# Mutating a nanobody against ribosomal protein L30

The target was bacterial 50S ribosomal protein L30: MLRIKLVKSPIGQNPKNRATTQALGLRKISQVIEKEDTPSVRGMVHAIHHMLQVWDGETLIHDGTKVRKKATRKGRKPSEKRGADK

The starting nanobody, numbered sequentially along its chain, was: QVQLVESGGGLVQAGGSLRLSCAASGISSKDSFMGWYRQAPGKERELVAGIASSGDYTYYADSVKGRFTISRDNAKNTVYLQMNSLKPEDTAVYYCAAGDLGENGKSYWGQGTQVTVSS

Computed backbone of the complex, before any changes:
């Protein structure tokens, strides 16, 4: 049995990732489901693993909370001019 | 109509190597997950290694990391498991498995191949 927790919102995800989230039966953040360990479930989990925490027994095999978005810098670096750009 | 045909199992000495092959037919390679599960007597079936259709994602059980390598030839719709540094605890029936990621989410299983590692 795999235990699967949704840890990131499906809002803003592409249509394929939203459909995969729905196919797993995940609707809202912090929802936890249990699924049999089958190749179809593993494939779905892989496709959206950045949105999930997944346990195989007691072993955490995916942790979407550790997938960091790179911080967006405010403005451009001074050395990267757009002088000629529009 | 989906067929998974395994080959490469057998008896091998500890420390030895085997290569398993699984040829698939009747399943879309585009949106499929394929892998190898194993089941030893008295144990639950476990995923040993898996690979996504794109080849950009691989999974290995902790017990086999660094020793087993999964690969996929999408042109042949075939998945390989190279098993090195085999140990007696790797003894199990190994099943090729494939998952369709479409609306039906079906899973398909091979008949299994015995791998026996003697000390």
């Amino acid at each position: 049995m795999l235990r699967i927790k949704l840890v990131k919102s499906p809002i803003g995800q592409n249509p394929k990732n939203r459909a995969t989230t729905q196919a797993l039966g995940l609707r809202k953040i912090s929802q936890v489901i249990e699924k049999e360990d089958t190749p179809s479930v593993r494939g779905m989990v892989h496709a959206i693993h950045h949105m999930l925490q997944v346990w195989d027994g007691e072993t955490l095999i995916h942790d979407g909370t550790k997938v960091r978005k790179k911080a967006t810098r405010k403005g451009r670096k001074p050395s990267e001019k757009r002088g000629a750009d529009k | 109509q989906v067929q998974l045909v395994e080959s490469g199992g057998g008896l091998v000495q500890a420390g030895g190597s085997l290569r398993l092959s699984c040829a698939a037919s009747g399943i879309s390679s585009k949106d499929s997950f394929m892998g190898w599960y194993r089941q030893a007597p008295g144990k639950e079936r476990e995923l040993v290694a898996g690979i996504a259709s794109s080849g950009d994602y691989t999974y290995y059980a902790d017990s086999v990391k660094g020793r087993f390598t999964i690969s996929r030839d999408n042109a042949k719709n075939t998945v390989y498991l190279q098993m090195n540094s085999l140990k007696p605890e790797d003894t199990a029936v190994y099943y090729c498995a494939a998952g369709d990621l479409g609306e039906n989410g079906k899973s398909y299983w091979g008949q299994g191949t015995q791998v026996t590692v003697s000390s």

All structures and binding outcomes here were computed rather than measured.

Step 1. S107R replaced a CDR3 serine that lay against the target's P39 and hydrogen-bonded to T38 and S40. The predicted takeaway was that binding deteriorated sharply. The mutant could not be placed reliably on the target, probably because arginine was too long for this snug polar site.

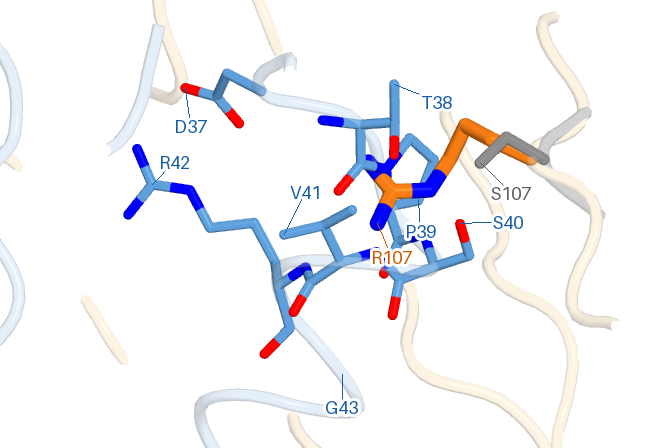
S107R overlaid on the earlier pose near target D37 to G43, with the old side chain gray, the new one orange and target residues blue. Here and below, any dashes link polar atoms that lie close in one sampled model; the discussion ignores those that don't recur across predictions.

Step 2. D31E/Y59K changed a CDR1 aspartate salt-bridged to target K16 and a CDR2 tyrosine resting on target I61. The mutant was expected to bind less tightly than the baseline. Neither new residue kept a consistent contact, and binder Y37 lost its hydrogen bond to the target's T38 backbone. Either mutation could have been responsible.

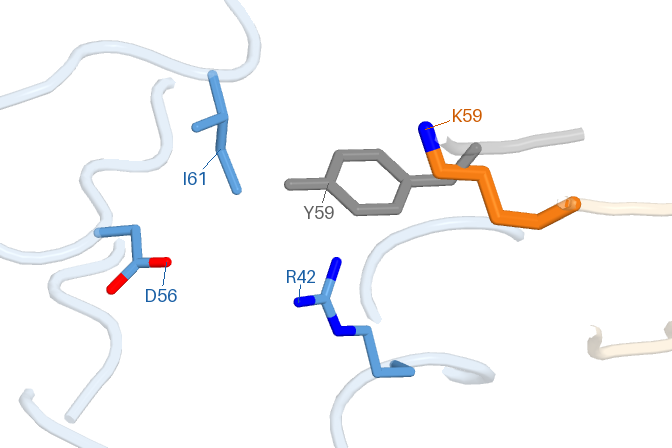
Y59K with target R42, D56 and I61.

Step 3. D56I altered a CDR2 residue that only grazed target H46. It appeared to have no real effect on predicted binding. Isoleucine found no lasting partner, suggesting a peripheral position, and the baseline stayed.

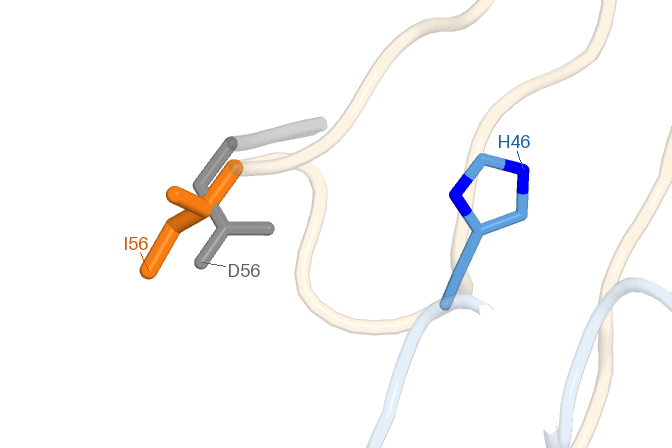
D56I with target H46.

Step 4. D31R/F33L swapped out the partner of target K16 and a CDR1 ring covering target P39, R42 and G43. For predicted binding, the pair was very harmful. No convincing complex emerged. Arginine might have repelled K16, and leucine might have covered the helix less well, but the effects could not be separated.

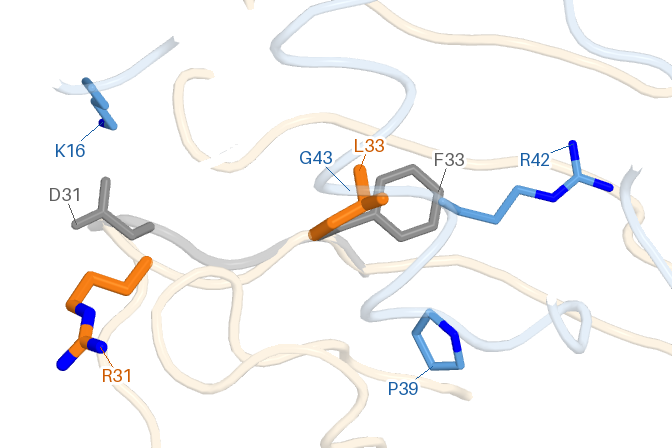
D31R/F33L overlaid on the earlier pose, with target K16, P39, R42 and G43.

Step 5. Y57Q replaced a CDR2 ring lying against target H46 and H62. The prediction was affinity-neutral, so it was not kept. Glutamine merely brushed H46 and H49, and the salt bridge from binder D31 to K16 disappeared. Neither ring nor bridge seemed essential.

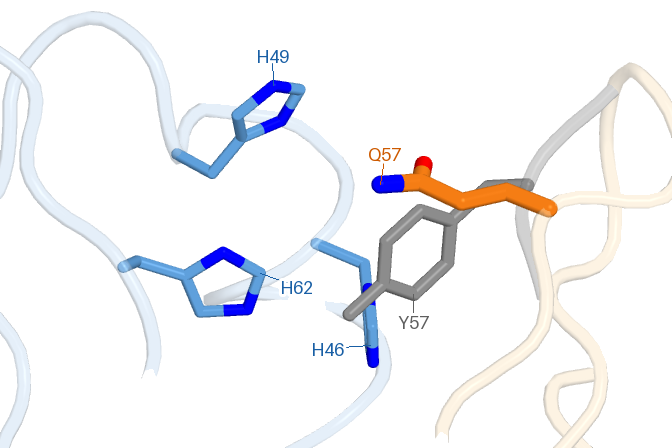
Y57Q with target H46, H49 and H62.

Step 6. K106S shortened a CDR3 lysine in faint contact with target S40. For this binder, it was modelled as binding-neutral and left behind. Serine's contact was equally faint, so the long, charged side chain had probably contributed little.

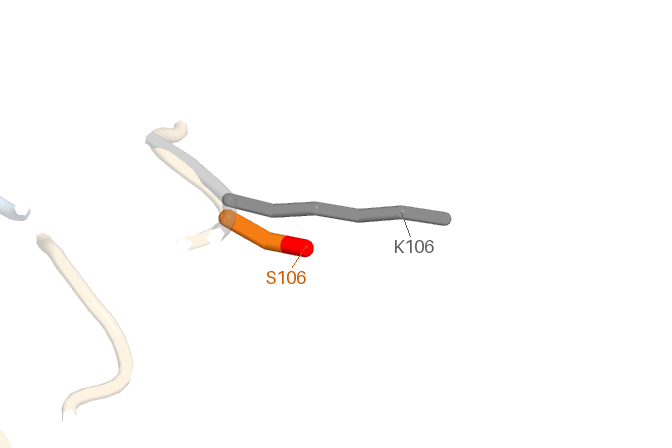
K106S, with no target residue close enough to draw.

Step 7. Y59W enlarged the binder's ring beside target I61. The upshot was that predicted binding held steady. Tryptophan rested on I61 too, apparently doing the same job, and the baseline kept its tyrosine.

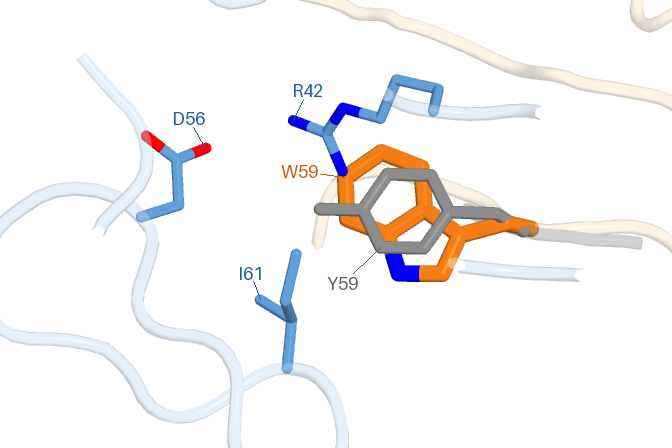
Y59W with target R42, D56 and I61.

Step 8. F33P/G99P replaced the ring over target P39, R42 and G43, along with a CDR3 glycine that skimmed P39 and S40. The mutant was expected to bind far more weakly than the baseline. It had no dependable binding mode. Losing the ring could have explained this, as could proline distorting either loop.

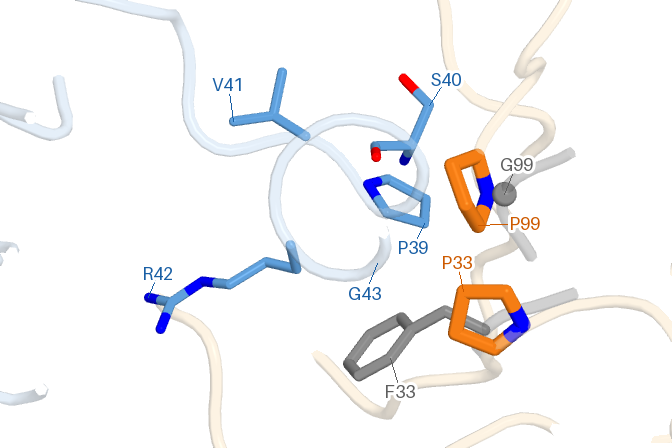
F33P/G99P overlaid on the earlier pose, with target P39 to G43.

Step 9. D100Y changed a CDR3 aspartate that just reached target S40. It appeared to improve predicted binding and became the baseline. Y100 hydrogen-bonded to S40 through its backbone, while binder F33, Y57 and E103 gained contact with target H46, H49 and A23, respectively. The bridge to K16 and a hydrogen bond from binder S107 to S40 were lost. The benefit may have come from removing the charge or resettling the loop, rather than from the ring.

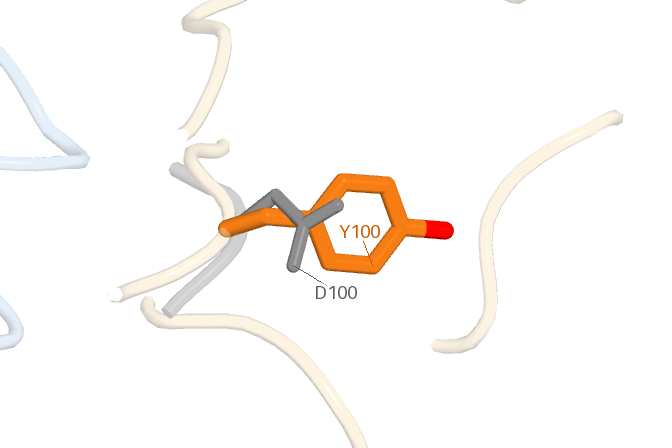
D100Y, with no target residue close enough to draw.

Step 10. Y100G/G105S changed two CDR3 residues whose backbones hydrogen-bonded to target S40. For predicted binding, the pair was beneficial, and both were carried forward. G100 made only light contact, but S105 bonded to the S40 backbone and nestled against S40 and M44. Binder E103 reached target A19, though other contacts with H46, H49 and M44 faded. Serine may have filled a small gap while glycine let the loop adjust, but neither was tested alone.

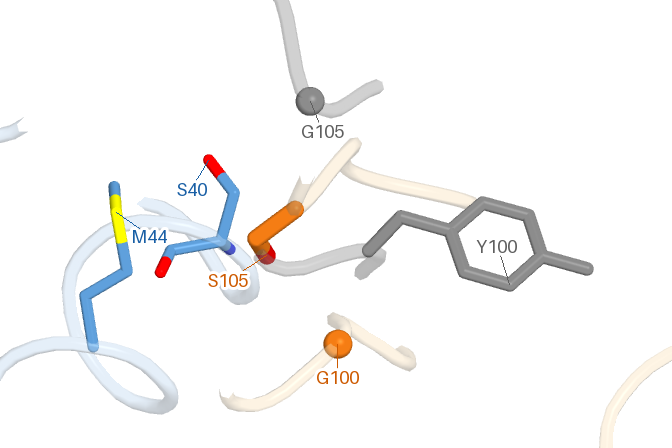
Y100G/G105S with target S40 and M44.

Step 11. Y59Q/S107G replaced a tyrosine that now touched target I61 and hydrogen-bonded to target D56, plus the serine engaging P39 and S40. The prediction was affinity-reducing. Q59 kept only I61, G107 scarcely reached the target, and neighboring contacts shifted. The lost hydrogen bonds at either position could have accounted for the decline.

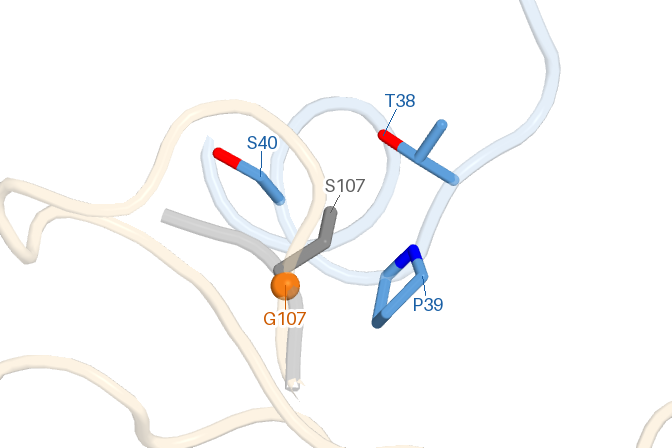
S107G with target T38, P39 and S40.

Step 12. G100L/S107D changed a glycine lightly touching target S40, G43 and M44, and the serine anchored at P39 and S40. For this binder, the pair hindered predicted binding. Yet D107 hydrogen-bonded to T38 and S40, and the bridge to K16 returned, while L100 only brushed S40. Binder A52, Y57 and E103 lost contact with target H46, H62 and A19, respectively. The contacts gave no clear explanation, though burying aspartate's charge may have been costly.

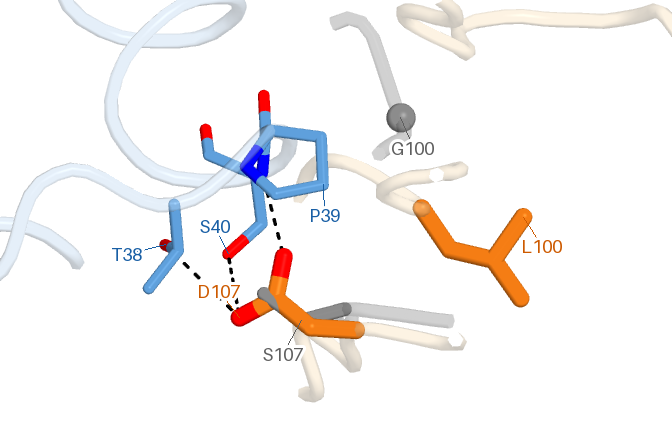
G100L/S107D with target T38, P39 and S40.

Step 13. Y57T/E103P replaced the CDR2 ring against target H46 and H62 and a CDR3 glutamate against target A19. The takeaway was that predicted binding improved, making this the baseline. T57 still touched H46, and P103 met K16 and A19. Binder Y59 traded its hydrogen bond with target D56 for bonds to H46 and H62. Threonine may have made room for that tyrosine, and proline may have steadied CDR3, but the credit could not be divided.

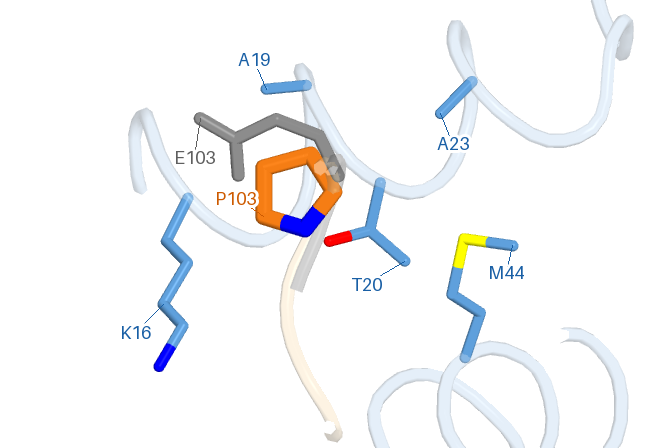
E103P with target K16, A19, T20, A23 and M44.

Step 14. Y59H/A97F changed the tyrosine bonded to target H46 and H62 and a small CDR3 residue tucked against target P39. The mutant was expected to bind much less tightly than the baseline. Its placement was unreliable. Phenylalanine plausibly crowded P39, though histidine may also have fallen short of the tyrosine's partners.

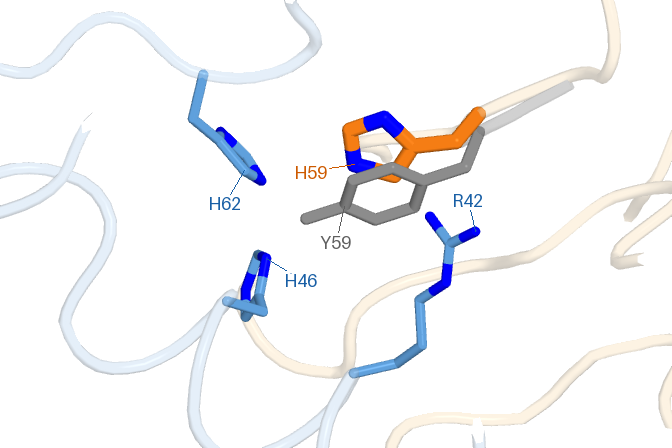
Y59H overlaid on the earlier pose, with target R42, H46 and H62.

Step 15. S107Y put a ring in place of the serine beside target P39 and S40. It appeared to impair predicted binding severely. As with arginine, no credible complex formed, which pointed to bulk as the shared problem.

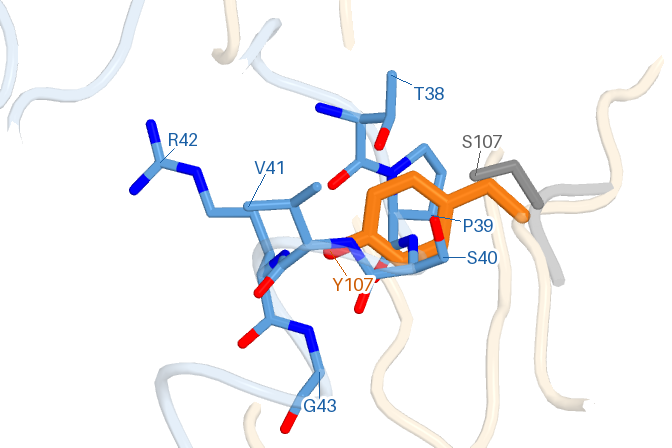
S107Y overlaid on the earlier pose, with target T38 to G43.

Step 16. F33Y/L101Y changed the ring over target P39, R42 and G43 and a CDR3 leucine against target G43 and H46. For predicted binding, the pair was harmful. Y101 kept the leucine's partners, but Y33 lost P39, and binder P103 and S105 slipped off target K16 and M44. The larger, more polar side chains may have nudged the loops away from the target.

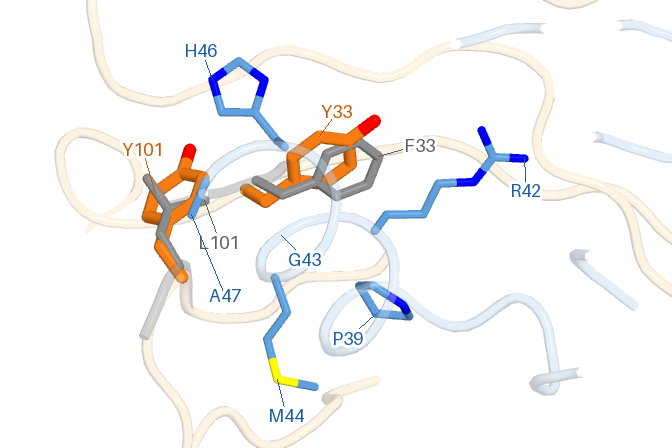
F33Y/L101Y with target P39, R42, G43, M44, H46 and A47.

The best design came from step 13 and carried Y57T/D100G/E103P/G105S. It had a confidently modelled interface and was predicted to bind far better than the start: QVQLVESGGGLVQAGGSLRLSCAASGISSKDSFMGWYRQAPGKERELVAGIASSGDTTYYADSVKGRFTISRDNAKNTVYLQMNSLKPEDTAVYYCAAGGLGPNSKSYWGQGTQVTVSS

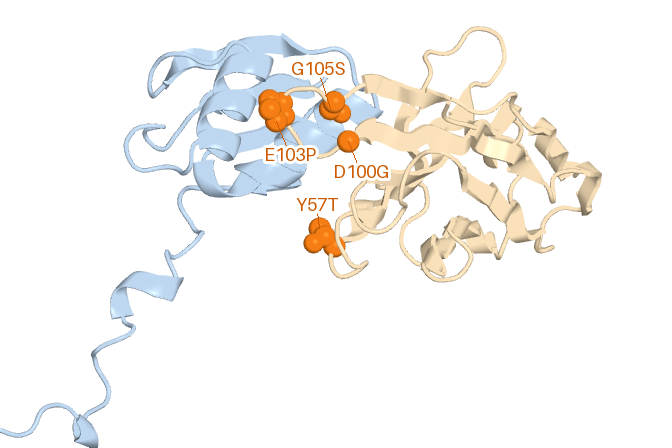
The final complex, with the target pale blue, the binder pale orange and side chains that differ from the start as orange spheres.

The predictions favored a close fit around the target helix running from P39 to A47. Binder F33, A97, S107 and W109 surrounded P39, while L101 covered G43 and S105 met S40 and M44. This surface seemed to want nonpolar cover from phenylalanine and leucine, a small residue at 97, and serines beside S40. Framework residues completed the grip, with Y37 bonded to target D37 and T38, L47 against R42, R45 paired with E36, and D62 bonded to T59.

Toward the edges, the predictions favored hydrogen bonds from binder S53 and Y59 to target H46, with Y59 also reaching H62. Threonine at 57 and proline at 103 were favored as a pair, as were glycine at 100 and serine at 105. The salt bridge to target K16 appeared dispensable.

The clearest thing to avoid was bulk at binder position 107. Replacing F33 or enlarging A97 or L101 also looked risky, though those mutations were only tried alongside others.